The target was a nuclease.

Target sequence: MGTLIDTTDVFGNRITCTHETWMGHISCGHPIMIKNMDAVVDTIQNPEVVYQSSQNPESKVYFKESDTSSYSMYTKVVTRSISNTEGEIVSAWPQKVIKGGIGDEIYHKQD

Starting binder sequence: DEAAAEPASARYQRLSARLLDSGLGPIARRAMRMYRRARRLARRNPSARPYERLMKRLYFKVFAPLLGRIERQQ

A model of the two together, with the target as the first chain:
Amino acid sequence: MGTLIDTTDVFGNRITCTHETWMGHISCGHPIMIKNMDAVVDTIQNPEVVYQSSQNPESKVYFKESDTSSYSMYTKVVTRSISNTEGEIVSAWPQKVIKGGIGDEIYHKQD
Amino acid sequence: DEAAAEPASARYQRLSARLLDSGLGPIARRAMRMYRRARRLARRNPSARPYERLMKRLYFKVFAPLLGRIERQQ
Repeated sequence: MGTLIDTTDVFGNRITCTHETWMGHISCGHPIMIKNMDAVVDTIQNPEVVYQSSQNPESKVYFKESDTSSYSMYTKVVTRSISNTEGEIVSAWPQKVIKGGIGDEIYHKQD
Repeated sequence: DEAAAEPASARYQRLSARLLDSGLGPIARRAMRMYRRARRLARRNPSARPYERLMKRLYFKVFAPLLGRIERQQ
């Protein structure tokens, strides 16, 4: 099965998510995400902050506060590098606060 | 560019939302719950992995045809 998300993050990297990852891991683990795929895409494209993962140096953790019909919380998206210019989404869910598996801040949106 | 297809992500989200809000939604939700429960069981008991794999296959086999029905209703 193919790729459901194929977008570009704030760093210019290509970020993808497979059908199996979206439906099998993300949506089943966090059913609210089925109606909030657009929040995941937006968080990759326009994050408020991005951290390097404290658990895996090849992973990044993106946050953006989302106010959708489904929730009003941060959308947390975790990616893993495939190469220097490409990554894949491995998990995503809503969170009330910025925490969990985060290391150094590597991007912060300027207001 | 107007003939360009809707991005796969937007199409998938729209159809999935319509499925869940339709009369077919209870079927889809049941398949999701069964797979999610099987995942939790297999996490605690590795001998339940064959059951988890079965529930995963059923979930994917249920979801695609239901999305197809929703798409044809557009």

No binding was measured; every structure and outcome described here was computed by a structure prediction model.

The first design made the binder replacements Q13R, D21N, F60N and F63V. Q13 had hydrogen-bonded to the backbone of target K35, M37 and D38, and D21 had formed a salt bridge with target K35. F60 had rested on target H19, E20, M23 and G24, and F63 on M23. For this variant, predicted binding deteriorated sharply. The model could not place the binder reliably, and no single replacement could be blamed. The starting binder remained the template, the best design so far and the basis for the next.

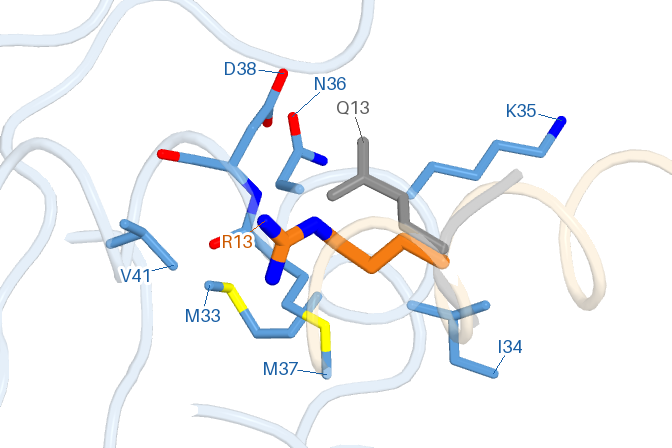
Q13R overlaid on the earlier pose near target K35, M37 and D38, with the old side chain gray, the new one orange and target residues blue. The close-ups each come from a single predicted structure, whose polar contacts are dashed; the text follows the consensus of the predictions, so the two can differ.

F63W replaced a ring that lay against target M23. Compared with the template, predicted binding was far stronger. W63 still touched M23, and binder R36 gained a hydrogen bond to the backbone of target C28, while those from binder Y12 to target H19 and binder R39 to target H25 disappeared. The larger ring may have covered the nonpolar methionine better. This design became the template.

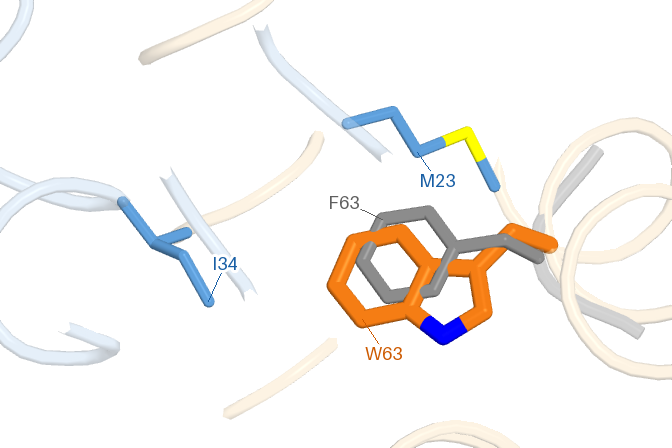
F63W beside target M23 and I34.

Q13R, L20I, Y59F and W63D came together. Q13 had bonded to the target backbone, L20 had touched target I34, and Y59 and W63 had both met target M23, with Y59 hydrogen-bonding to its backbone. The changes were predicted to leave the binder much less able to bind. No dependable arrangement emerged. Lost hydrogen bonds or a charge beside the methionine could each have contributed.

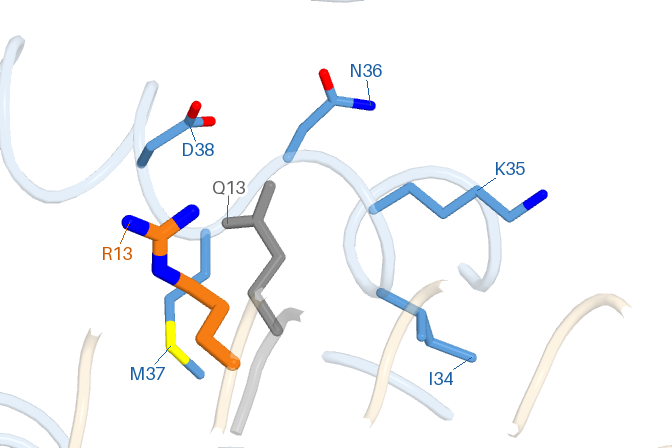
Q13R overlaid on the earlier pose, with target I34 through D38.

S9R changed a serine that touched target M37 and shared a backbone-to-backbone hydrogen bond with target L4. Binding probably deteriorated greatly. R9 reached target I5, M37 and V41 and formed a salt bridge with D38, but the L4 bond vanished, as did the bond from binder Q13 to target K35. The long side chain likely disturbed a close backbone fit that its new contacts could not replace.

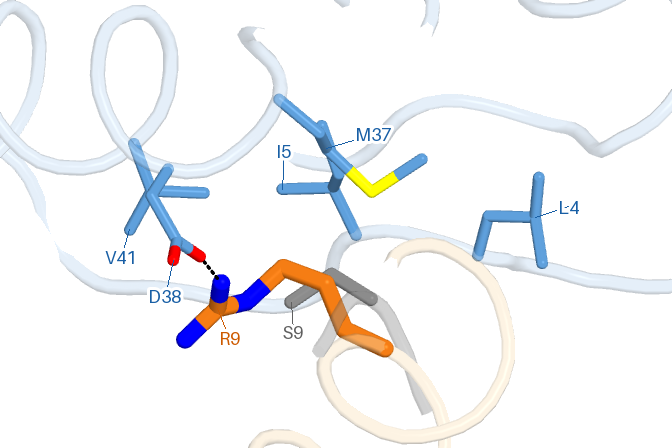
S9R among target L4, I5, M37, D38 and V41.

F60E replaced the ring lying across target H19, E20, M23 and G24. Against the template, computed binding was far weaker. The binder's position became uncertain. Glutamate presumably removed nonpolar cover from M23 while bringing a like charge toward E20.

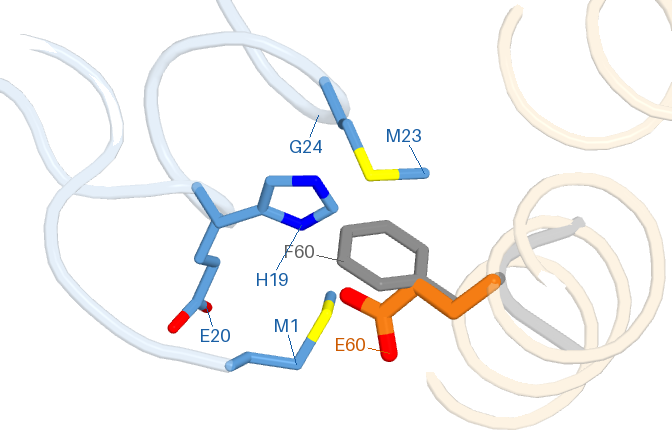
F60E with target H19, E20, M23 and G24.

Y12F removed the hydroxyl from a ring touching target L4, H19, W22 and M37. It was predicted to leave the binder better able to bind. F12 kept those neighbours and added target M23, while binder R39 traded its hydrogen bond to target G24 for contact with C28. A plain ring may have settled more easily into this largely nonpolar patch. Y12F joined the template.

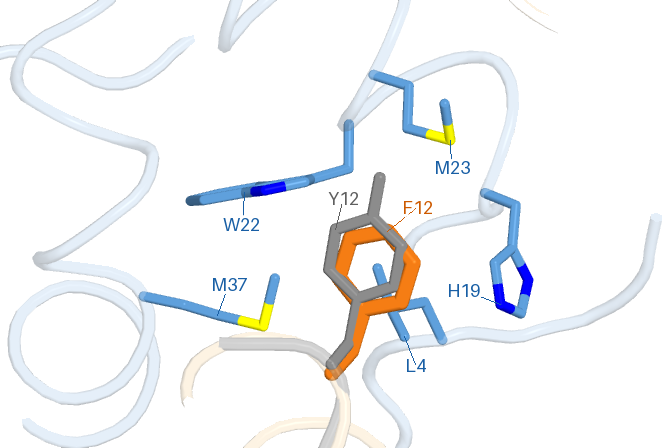
Y12F among target L4, H19, W22, M23 and M37.

L20A shortened a side chain resting on target I34. For this variant, binding probably fell steeply. A20 only grazed target K35, and a few contacts shifted elsewhere. Alanine was apparently too short to maintain a valuable hydrophobic contact with I34.

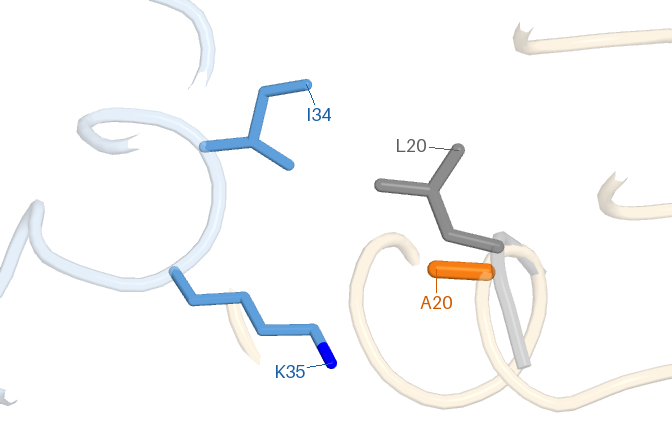
L20A beside target I34 and K35.

The next design combined S9G, F12H, Q13M and S16P in the binder's first helix. S9 and Q13 had bonded to the target backbone, F12 had occupied the patch around target W22, and S16 had brushed target I34. Relative to the template, expected binding was far weaker. The model found no convincing placement. Glycine and proline tend to destabilize helices, and methionine cannot reproduce glutamine's hydrogen bonds, but these effects were not separated.

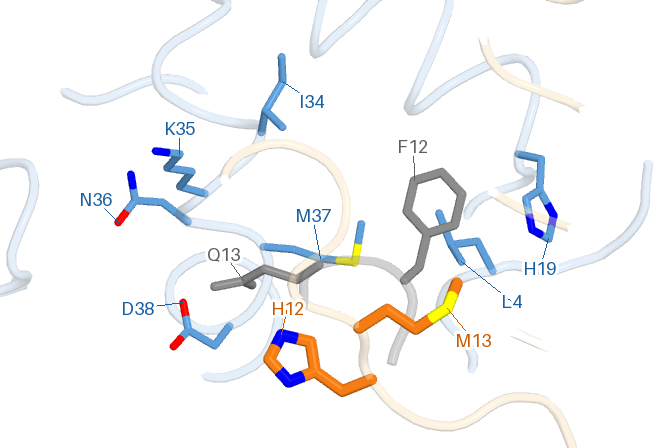
Q13M and F12H overlaid on the earlier pose near target L4, H19, K35, M37 and D38.

A8E replaced an alanine that scarcely reached target L4. It was predicted to leave the binder about as able to bind. E8 made fuller contact with L4, which seemingly added little, and the template was kept.

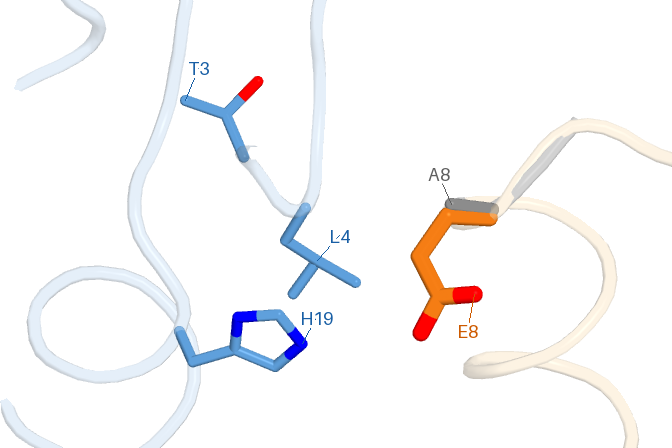
A8E near target T3, L4 and H19.

F12V, M32Q, R39W and W63Y were made together. F12 had sat by target W22, M32 against target C28 and I34, R39 against C28, and W63 against target M23. Predicted binding deteriorated severely. No reliable complex was obtained. Reduced hydrophobic contact at several sites was a plausible cause, though the added bulk of W39 could also have mattered.

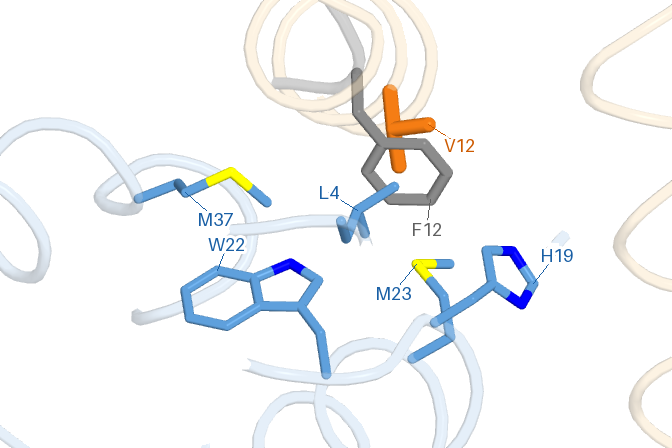
F12V with target L4, H19, W22, M23 and M37.

Another design carried A5N, F12Y, A17S and Q74E. The loop residues A5 and Q74 had made no lasting target contact, F12 had lain by target W22, and A17 had touched target K35. Against the template, modelled binding was roughly equivalent. Y12 kept the ring's contacts except target M37, S17 still met K35, and the loop positions stayed free. Restoring tyrosine had no evident cost here, so phenylalanine's earlier advantage may have depended on context or been offset. The template stood.

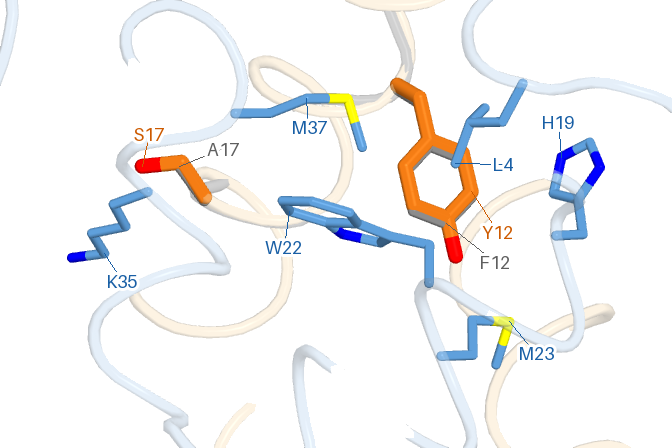
F12Y and A17S with target L4, H19, W22, M23, K35 and M37.

A17T enlarged the alanine beside target K35. The binder was predicted to remain about as able to bind. T17 kept that contact and binder L20 also reached K35, apparently to little effect. The template did not change.

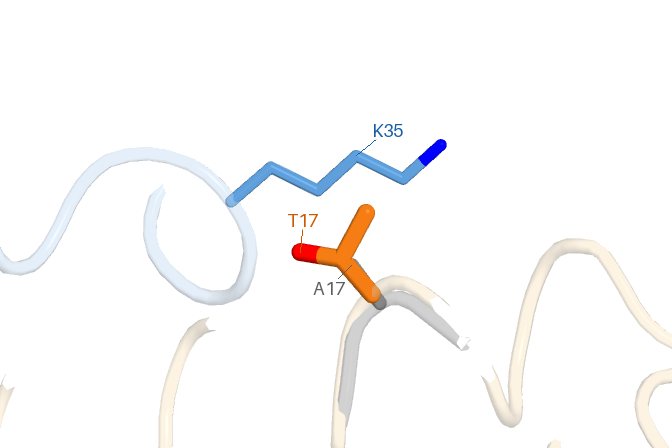
A17T beside target K35.

Y35F took the hydroxyl from a ring lying on target G24 and C28. Binding probably persisted almost unchanged. F35 touched the same residues, suggesting that the ring did most of the work here. The template kept tyrosine.

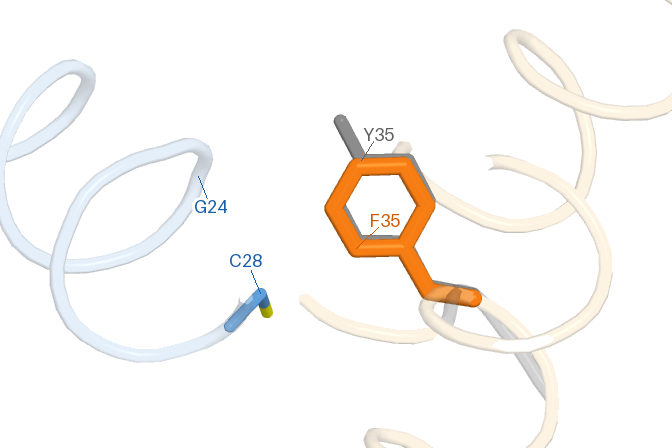
Y35F against target G24 and C28.

S9L, A17Q, D21Q and Y35Q followed. S9 had bonded to target L4, A17 and D21 had met target K35, and Y35 had covered target G24 and C28. Compared with the template, predicted binding was much weaker. The binder could not be positioned with confidence. Crowding at binder position 9 would echo S9R, although the salt bridge and an aromatic ring were removed too.

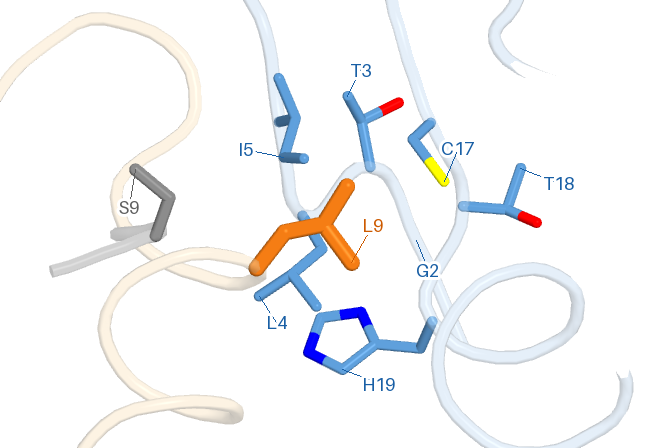
S9L overlaid on the earlier pose near target T3, L4, I5 and H19.

A17V put a branched side chain where alanine touched target K35. It was expected to leave the binder about equally able to bind. V17 made the same contact, suggesting that this position accepted various small residues. The template was retained.

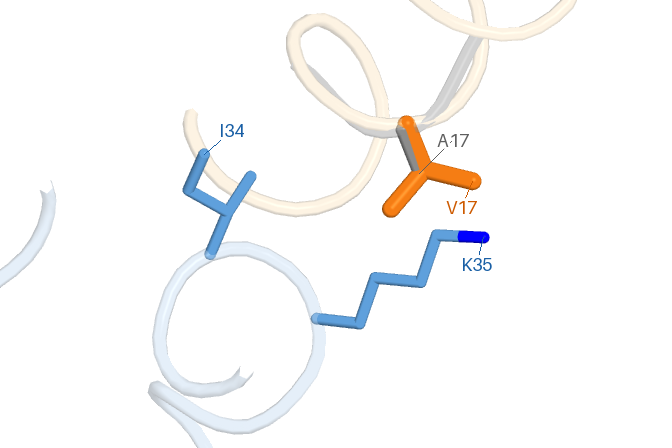
A17V near target I34 and K35.

A8E, A17T, M32L and E52K were then combined. A8 had grazed target L4, A17 had touched target K35, M32 had rested on target C28 and I34, and E52 had lacked a regular target partner. For this variant, binding probably improved. E8 lay against L4, T17 stayed by K35, L32 met target C28 and P31, and K52 remained free.

Elsewhere, binder Y35 gained a hydrogen bond to the backbone of target G24, and binder L20 reached K35. Less favorably, binder R29 brought a like charge near K35, and binder K56 and Y59 lost packing against target E20 and C28, respectively. A8E and A17T had each been neutral alone, so the gain could have come from M32L, E52K or the combination. All four entered the template.

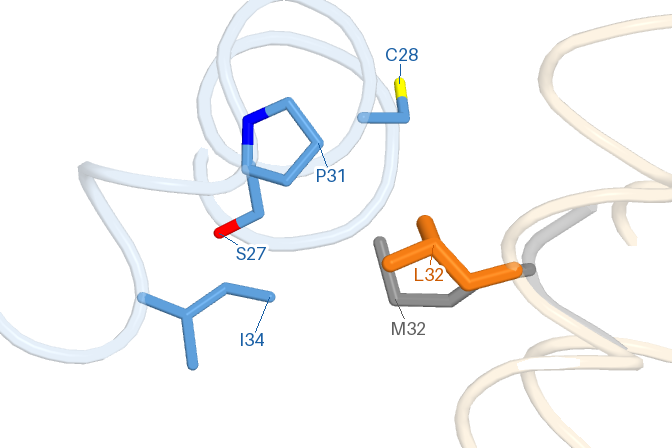
M32L among target S27, C28, P31 and I34.

K61R changed a lysine in the binder's third helix that had no persistent target contact. Against the template, computed binding was essentially equivalent. R61 did not engage the target either and kept the positive charge, which likely explained the result. It was not carried forward.

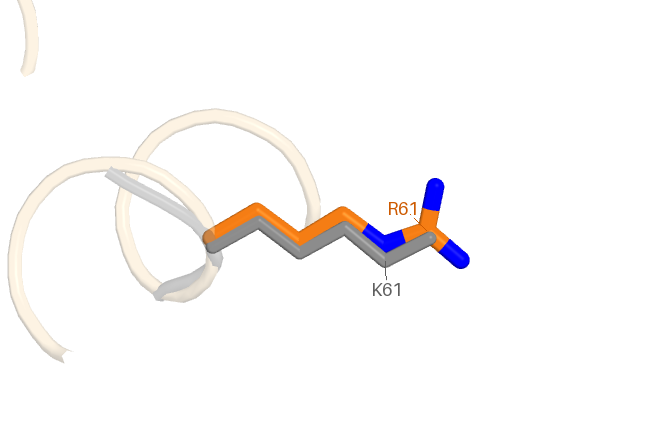
K61R, with no target residue near enough to be drawn.

The best design overall carried A8E, Y12F, A17T, M32L, E52K and F63W. It was predicted to bind far better than the starting binder, with a confidently modelled interface.

Final binder sequence: DEAAAEPESARFQRLSTRLLDSGLGPIARRALRMYRRARRLARRNPSARPYKRLMKRLYFKVWAPLLGRIERQQ

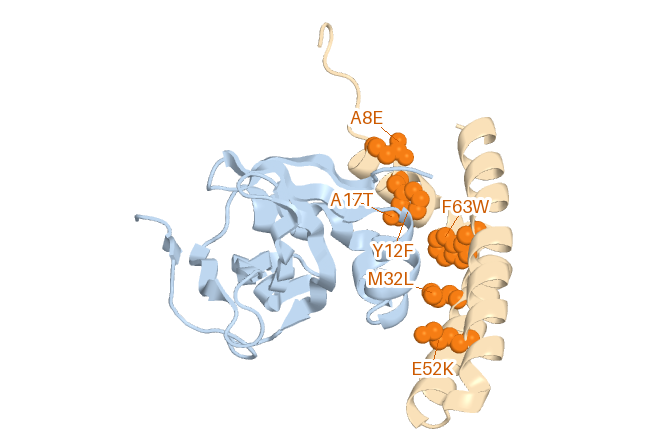
The whole final complex, with the target pale blue, the binder pale orange and side chains that differ from the start as orange spheres.

The predictions favored aromatic binder residues around target M23: phenylalanine at 60, tryptophan at 63, and phenylalanine at 12, where tyrosine was tolerated in one combination. They also favored leucine over alanine at binder position 20, against target I34. Binder L32 and a ring at 35 covered target C28, while positions 8, 17 and 61 tolerated the single replacements tried.

On the polar side, the favored designs kept a small serine at binder position 9, allowing a backbone bond to target L4. They also retained hydrogen bonds from binder Q13, R36 and Y59 to the target backbone, and salt bridges from binder D21 and K56 to target K35 and E20, though none of these was tested alone. The predictions argued against a long side chain at binder position 9, a negative charge at 60, and combinations that stripped away several hydrogen bonds or hydrophobic contacts at once.